Nanobody substitutions against a Spirosoma LytTR-type domain protein

Target, an HTH LytTR-type domain-containing protein from Spirosoma (possibly one domain of it): MKRLPGKRGEHHYDPQQVLYLTGHINYSFLHLLNGEVVMSCRTLKWFEDQWPQFLRVHKKVLINQTYIASCKPAGNSTDTNYITMINDTSFEIARRRVPGVLNLLAQLELMSA

Starting binder, a 118-residue nanobody (VHH): QVQLVQSGGGLVQAGGSLRLSCAASVRTFSDYAMGWYRQAPGKQRELVADIINERSIYYADSGKGRFTISRDNAKNTVYLQMNRLKPEDTAVYYCHARLIFRPFKHAWGQGTQVTVSS

Structure prediction before any mutation:
Amino acid sequence: MKRLPGKRGEHHYDPQQVLYLTGHINYSFLHLLNGEVVMSCRTLKWFEDQWPQFLRVHKKVLINQTYIASCKPAGNSTDTNYITMINDTSFEIARRRVPGVLNLLAQLELMSA
Amino acid sequence: QVQLVQSGGGLVQAGGSLRLSCAASVRTFSDYAMGWYRQAPGKQRELVADIINERSIYYADSGKGRFTISRDNAKNTVYLQMNRLKPEDTAVYYCHARLIFRPFKHAWGQGTQVTVSS
Repeated sequence: MKRLPGKRGEHHYDPQQVLYLTGHINYSFLHLLNGEVVMSCRTLKWFEDQWPQFLRVHKKVLINQTYIASCKPAGNSTDTNYITMINDTSFEIARRRVPGVLNLLAQLELMSA
Repeated sequence: QVQLVQSGGGLVQAGGSLRLSCAASVRTFSDYAMGWYRQAPGKQRELVADIINERSIYYADSGKGRFTISRDNAKNTVYLQMNRLKPEDTAVYYCHARLIFRPFKHAWGQGTQVTVSS
């Protein structure tokens, strides 16, 4: 059984309670559905490897795809691609990650049809 | 396809309560996250509440503390209990369903009018 560290030791967080994570160099912040923010000593990479439902959209942002509200692809080269979460928080999708992110989301949409 | 049939709604005085219901025609209701949206005239549709299960519930600020979302998986039904209603809550309320693991296909109920008089 994998144990995920929390701000108070070896607490295991349920990924379904996490809306998204934001990263710093050596730390991650878990943004919970209830509005609380919890600091972890693990990196976004570590969570990404452990939580397959999460999608890396930016070097500093890992989102729970279960709680995506919309995705707005850019109409031209000056527009930015965004994902908006159910709480209205929006994240820019990093330019180099756009093709992979949009392809994954398109594949998931086809599977649900 | 998911079909959503809403009931409840109507006219109520400020301070009053209403309970909205939405029944889903699906085989495995527990695979769906359920929600309630509302749209006032001339405004964009906005999320009010979203529920996966009793431990995974989101409330928008506009109704937090006054509204309670719940679901009965045995009856394939989601509810929105709305207390201490204000005239600003006047809107068409829409039931919403999305697959928990693939959220891009959305199903919507027909809408029900909620009118809160002062």

The site on the target combines loop residues (including Gln65, Thr66, Tyr67, Ile86 and Asn87), strand residues such as Ile68, and two helical patches, one at Gln16 and Gln17 and one from Leu105 to Ser112. The starting nanobody lays CDR2 against target Gln16, Tyr67, Ile86 and Asn87, while CDR3 reaches target Thr66, Ile68 and the C-terminal helix.

All structures and outcomes here are computed from models of the interface, and none is measured. Numbering runs sequentially along each chain and follows no antibody scheme. Substitutions are always in the binder, and each candidate is compared with the parent sequence, meaning the best design up to that point.

1. Y58N, in CDR2, is disfavored by the calculation. Binder Tyr58 rests against target Ile86 and Asn87, whereas the asparagine variant has no reliably placed complex. A short amide probably cannot cover the hydrophobic isoleucine as the ring does. The parent sequence stays.

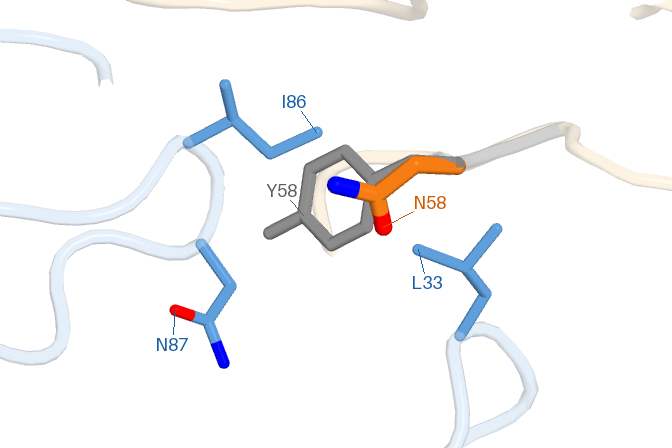
Y58N overlaid on the earlier pose near target Leu33, Ile86 and Asn87, with the old side chain gray, the new one orange and target residues blue. Only one of the repeated predictions is pictured each time, with dashes for its possible hydrogen bonds; some don't hold up in repeat predictions, and the text doesn't count them.

2. S56A, also in CDR2, gives higher predicted affinity and is carried forward. Binder Ser56 only grazes target Gln16, Leu33 and Tyr67, while alanine packs against Gln16. Binder Ile52 also gains contact with target Gln16, and binder Phe104 with target Leu108, although binder Asp50 and Arg102 lose their packing on target Ile86 and Ser112, respectively. A methyl group plausibly fits this partly nonpolar spot better than a hydroxyl with no hydrogen-bond partner on the target.

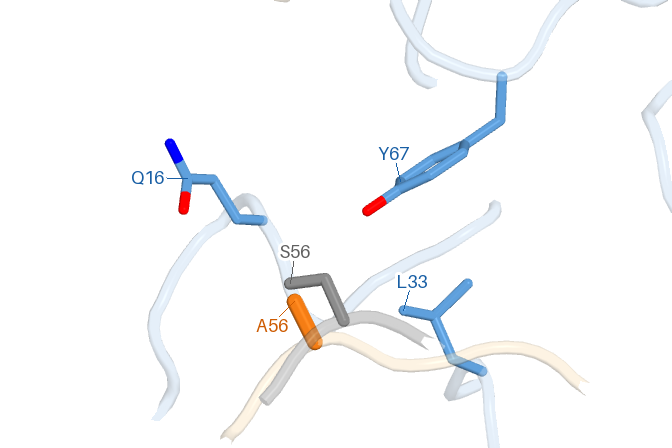
S56A beside target Gln16, Leu33 and Tyr67.

3. N53I/P103L, changing CDR2 and CDR3 together, is strongly disfavored by the calculation and is dropped. In the parent sequence, binder Asn53 hydrogen-bonds to target Gln16 and binder Pro103 lies against target Gln65. The variant cannot be positioned with confidence. Isoleucine has no side-chain hydrogen-bonding group and leucine lacks proline's backbone restraint, but the pairing leaves their separate effects unknown.

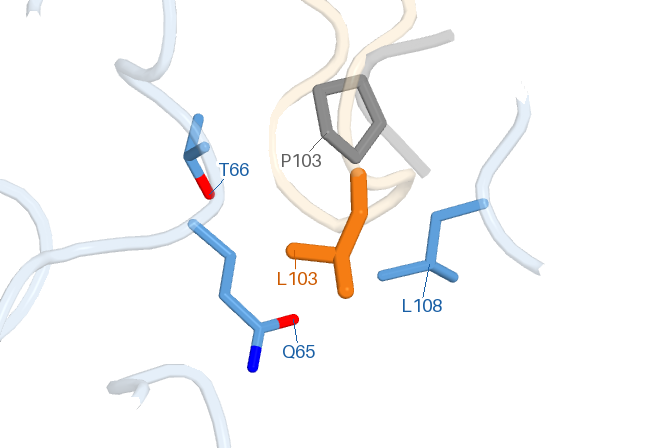
P103L with target Gln65, Thr66 and Leu108.

4. With F101S in CDR3, predicted affinity is lower. Binder Phe101 packs against target Gln53, and with serine the model finds no dependable binding arrangement. The ring may be supporting the loop or its placement in this sequence background. Phenylalanine is retained.

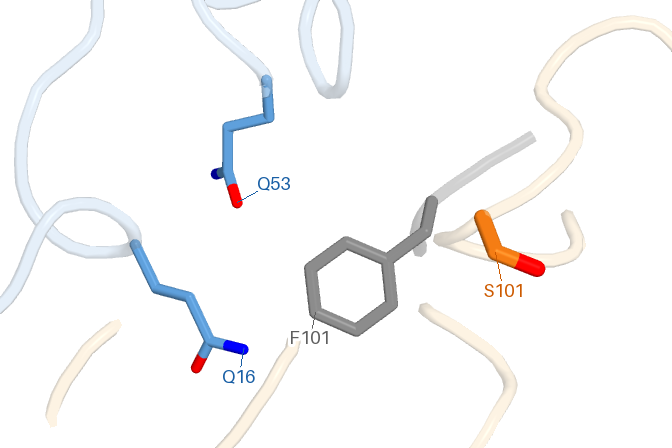
F101S overlaid on the earlier pose, with target Gln16 and Gln53.

5. The calculation disfavors F104G, another CDR3 substitution. Binder Phe104 lies across Leu105, Leu108 and Glu109 of the target's C-terminal helix, and the glycine variant's placement is uncertain. Glycine removes the whole hydrophobic side chain and loosens the backbone, either of which could unsettle the loop. The parent sequence is unchanged.

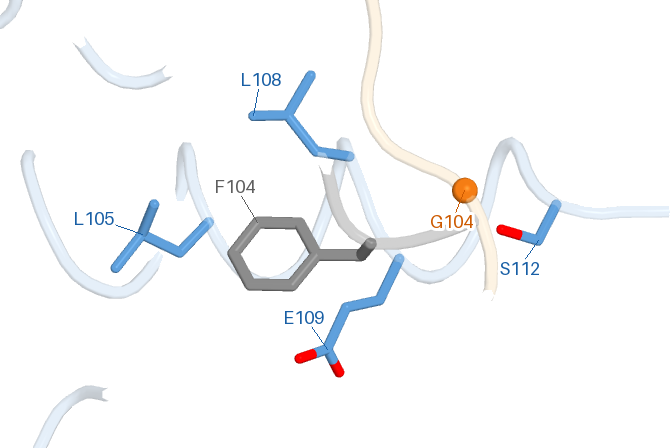
F104G overlaid on the earlier pose, with target Leu105, Leu108, Glu109 and Ser112.

6. R55G, in CDR2, is favored by the calculation and joins S56A in the parent sequence. Both arginine and glycine hydrogen-bond to target Gln17 through the binder backbone, so that bond needs no side chain. Elsewhere, binder Arg98 gains packing on target Thr66, and binder Arg102 loses it on target Met111. Glycine may let the CDR2 turn adopt its shape more easily, though the local contacts alone do not explain the gain.

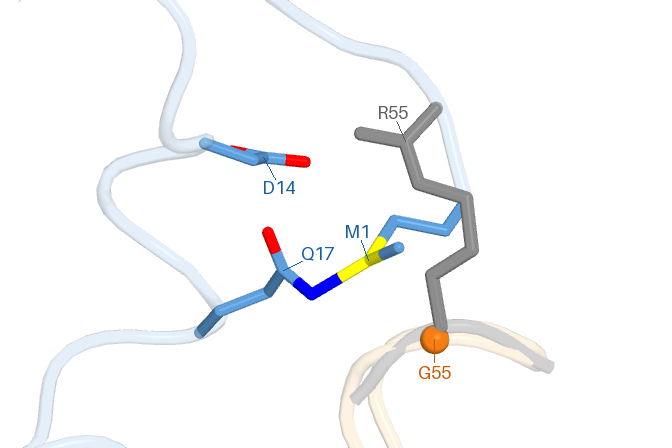
R55G near target Met1, Asp14 and Gln17.

7. K105N, in CDR3, lowers predicted affinity and is set aside. Binder Lys105 has no consistent target contact in this parent sequence, and asparagine only brushes target Ser112. The contacts offer little explanation, although lysine's length or positive charge might matter near a helix that carries target Glu109.

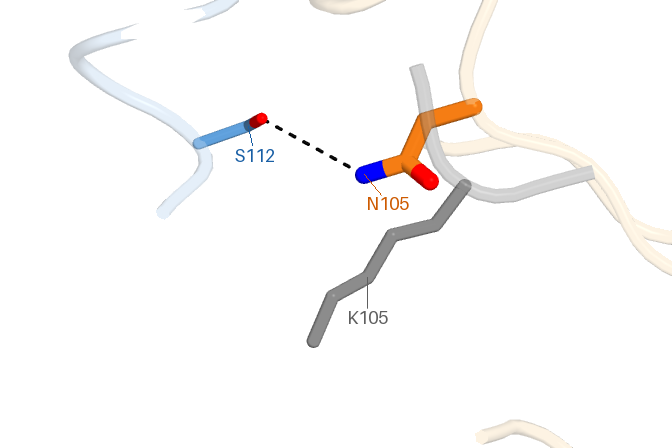
K105N beside target Ser112, with the earlier binder overlaid on the new pose.

8. F101S, now in a background containing Gly55, is strongly disfavored by the calculation. Binder Phe101 makes only marginal contact with target Gln53 here, yet the serine variant again lacks a trustworthy pose. So faint a contact hardly accounts for so large a loss, which suggests an indirect effect on CDR3. The parent sequence stays.

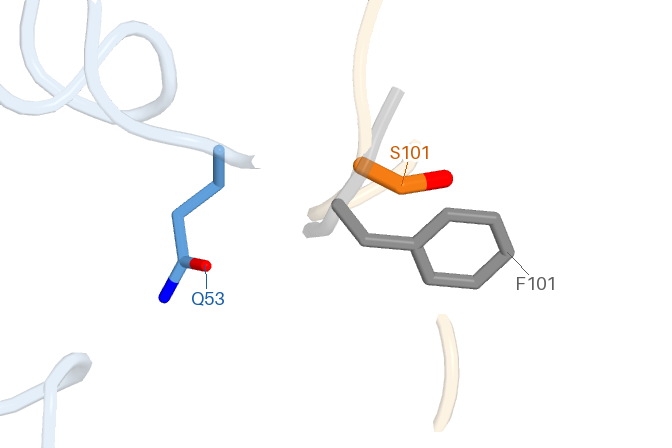
F101S overlaid on the earlier pose, with target Gln53.

9. For R98T/P103T, both in CDR3, predicted affinity is much lower. Binder Arg98 packs against target Thr66 and hydrogen-bonds to its backbone, while binder Pro103 sits against target Gln65 and Thr66. The variant has no well-defined complex and is dropped. Threonine has neither arginine's reach nor proline's rigidity, so either substitution could be responsible.

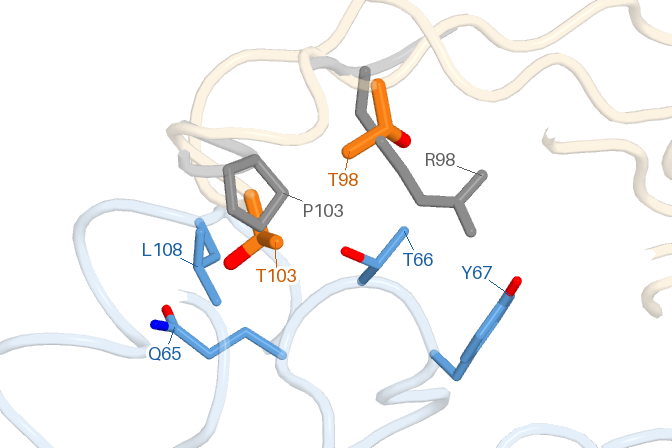
R98T/P103T overlaid on the earlier pose, with target Gln65, Thr66, Tyr67 and Leu108.

10. A56S, which restores the original CDR2 serine, is heavily disfavored by the calculation. Binder Ala56 packs on target Gln16, and with the hydroxyl back the binder is no longer placed reliably. This agrees with candidate 2: in both backgrounds, the small nonpolar side chain appears to fit better. Alanine is kept.

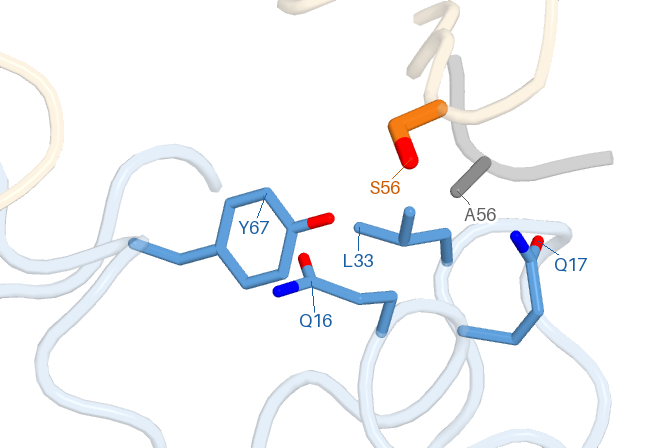
A56S among target Gln16, Gln17, Leu33 and Tyr67.

11. Y58R makes predicted affinity much lower. In this parent sequence, binder Tyr58 packs against target Ile86 and Asn87 and also hydrogen-bonds to the Ile86 backbone. The arginine variant yields no convincing pose. Since asparagine and arginine can both donate hydrogen bonds, tyrosine's advantage probably lies in holding its donor on a flat, rigid packing surface. Tyrosine stays.

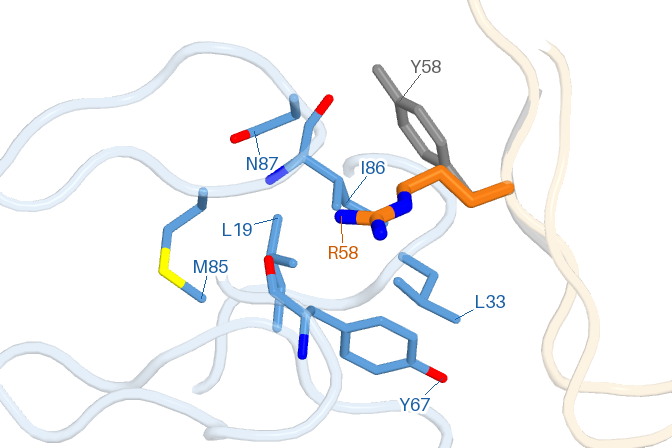
Y58R overlaid on the earlier pose, with target residues including Tyr67, Met85, Ile86 and Asn87.

12. The calculation strongly disfavors P103V. Binder Pro103 fits against target Gln65 and Thr66, while the valine variant's position is unresolved. This candidate isolates position 103, and shows that a hydrophobic residue of similar size is not enough. Proline likely fixes a useful bend in CDR3, an inference also consistent with candidates 3 and 9. It is retained.

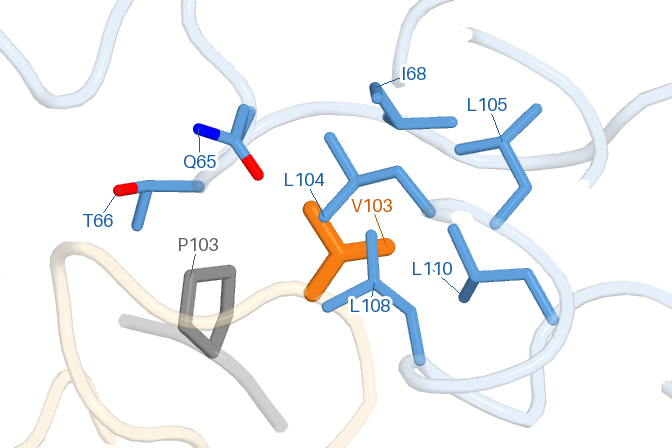
P103V overlaid on the earlier pose, with target residues including Gln65, Thr66, Ile68 and Leu108.

13. With F101L/F104Y in CDR3, predicted affinity is far lower, and neither substitution is kept. Binder Leu101, like the phenylalanine before it, just skims target Gln53. At binder position 104, packing shifts from target Leu104 and Leu108 to Leu108 and Met111, and binder Arg98 stops packing on target Thr66. The added hydroxyl may displace the ring along the helix, but a contribution from F101L cannot be excluded.

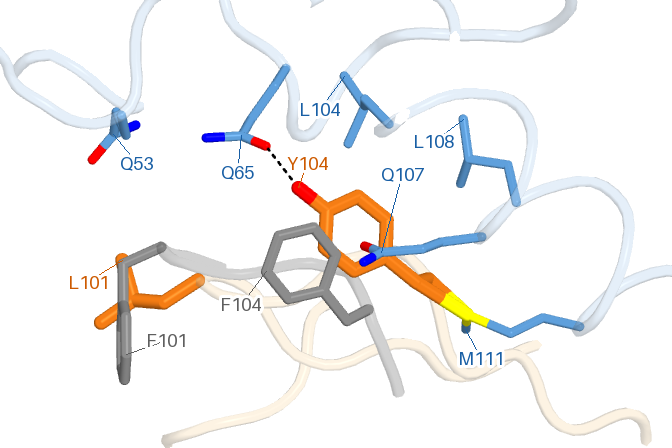
F101L/F104Y with target residues including Gln53, Leu104, Leu108 and Met111.

14. G55D is disfavored by the calculation. The hydrogen bond from the binder backbone to target Gln17 persists, so the contacts do not explain the loss. Glycine has now outperformed both a positive and a negative residue, which points to backbone freedom or lack of bulk more than to charge. It remains in the parent sequence.

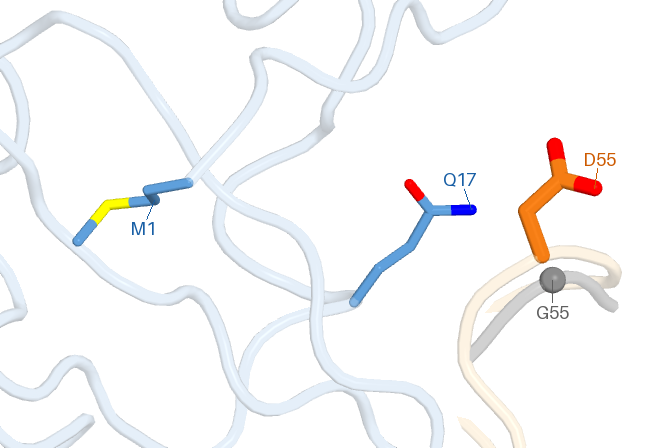
G55D near target Met1 and Gln17.

15. R102N/H106K, both in CDR3, gives higher predicted affinity, and the pair is carried forward. Binder Arg102 touched the target's C-terminal helix in the starting design but has no stable contact in this parent sequence. Asparagine packs against target Leu108 and hydrogen-bonds to its backbone, while binder Arg98 loses packing on target Thr66. Neither histidine nor lysine at binder position 106 holds a steady contact. The compact amide is a plausible source of the gain, but the two substitutions are not tested separately.

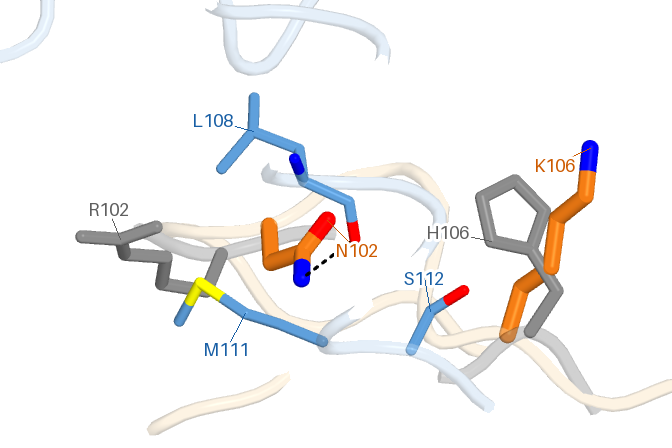
R102N/H106K with target Leu108, Met111 and Ser112, the earlier binder overlaid on the new pose.

16. Predicted affinity is lower with K105D, so lysine stays. Binder Lys105 now packs against target Ser112, which aspartate scarcely reaches, and binder Pro103 loses its packing on target Thr66. As with asparagine in candidate 7, a shorter side chain without positive charge does worse. Length, charge or both may be involved.

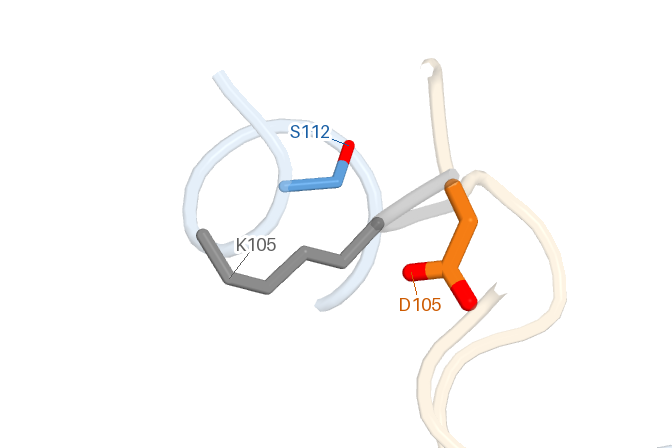
K105D beside target Ser112.

17. I52L, in CDR2, is strongly disfavored by the calculation and is dropped. Binder Ile52 packs on target Gln16 and Tyr67, whereas leucine packs on Thr66 and Tyr67. Three hydrogen bonds disappear: binder Asn53 to target Gln16, the binder Gly55 backbone to target Gln17, and the binder Ile100 backbone to target Thr66. New contacts, from binder Asn102 to target Ser112 and binder Lys106 to the target Ala69 backbone, evidently do not compensate. Moving the side-chain branch by one carbon seems enough to shift the binder across the site.

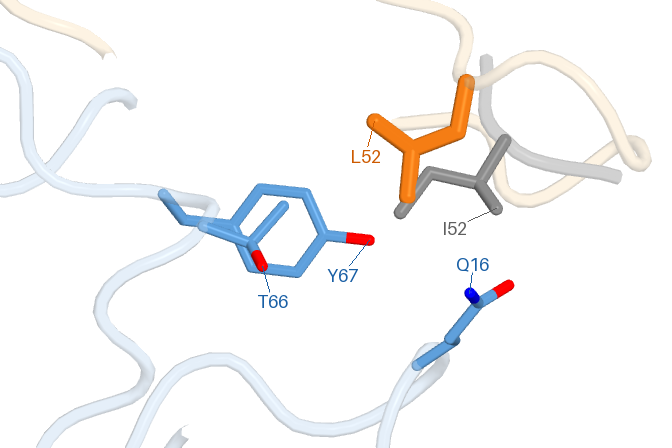
I52L with target Gln16, Thr66 and Tyr67.

18. F101S, in a background that now includes Asn102 and Lys106, is favored by the calculation and is kept. Binder Phe101 makes a backbone hydrogen bond to target Gln65, while serine only lightly touches target Leu108. Binder Arg98 gains packing on target Tyr67. Serine's own contacts do not explain the improvement. Because this parent sequence differs from that of candidate 8 only by R102N/H106K, that pair appears to change what CDR3 prefers at position 101.

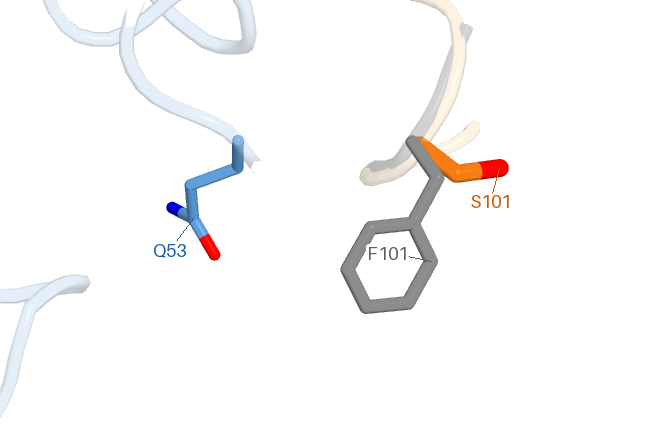
F101S with target Gln53.

The best design overall carries R55G/S56A/F101S/R102N/H106K. Its predicted affinity is much higher than that of the starting nanobody, and its interface is modelled with confidence.

Final sequence: QVQLVQSGGGLVQAGGSLRLSCAASVRTFSDYAMGWYRQAPGKQRELVADIINEGAIYYADSGKGRFTISRDNAKNTVYLQMNRLKPEDTAVYYCHARLISNPFKKAWGQGTQVTVSS

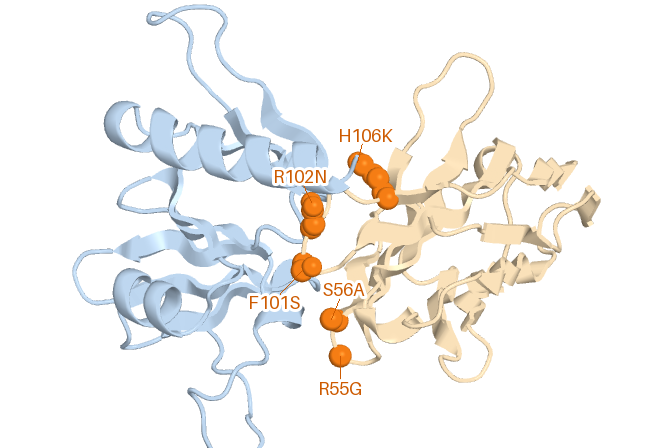
The whole final complex, with the target pale blue, the binder pale orange and side chains that differ from the start shown as orange spheres.

Against this target, the predictions favor a compact, closely fitted CDR2 around target Gln16 and Gln17. That means binder Ile52 between target Gln16 and Tyr67, binder Asn53 hydrogen-bonding to target Gln16, glycine at position 55 and alanine at 56. Target Ile86 and Asn87 are best served by the aromatic ring of binder Tyr58, with framework Leu47 also against the isoleucine.

In CDR3, the favored design hydrogen-bonds to target Thr66 through binder Arg98 and the Ile100 backbone, with rigid Pro103 alongside. On the target's C-terminal helix, it places the small amide of binder Asn102 at Leu108, the hydrophobic ring of binder Phe104 across Leu105, Leu108 and Glu109, and the long binder Lys105 at Ser112. The evidence for binder Asn53, Arg98, Asn102 and Lys106 comes only from paired substitutions.

The predictions argue against leucine at binder position 52, arginine or aspartate at 55, serine at 56, asparagine or arginine at 58, replacing Pro103, removing the ring at 104, and short polar or acidic residues at 105. Serine at 101 is favored only alongside Asn102 and Lys106, so that position is best judged together with the rest of the loop.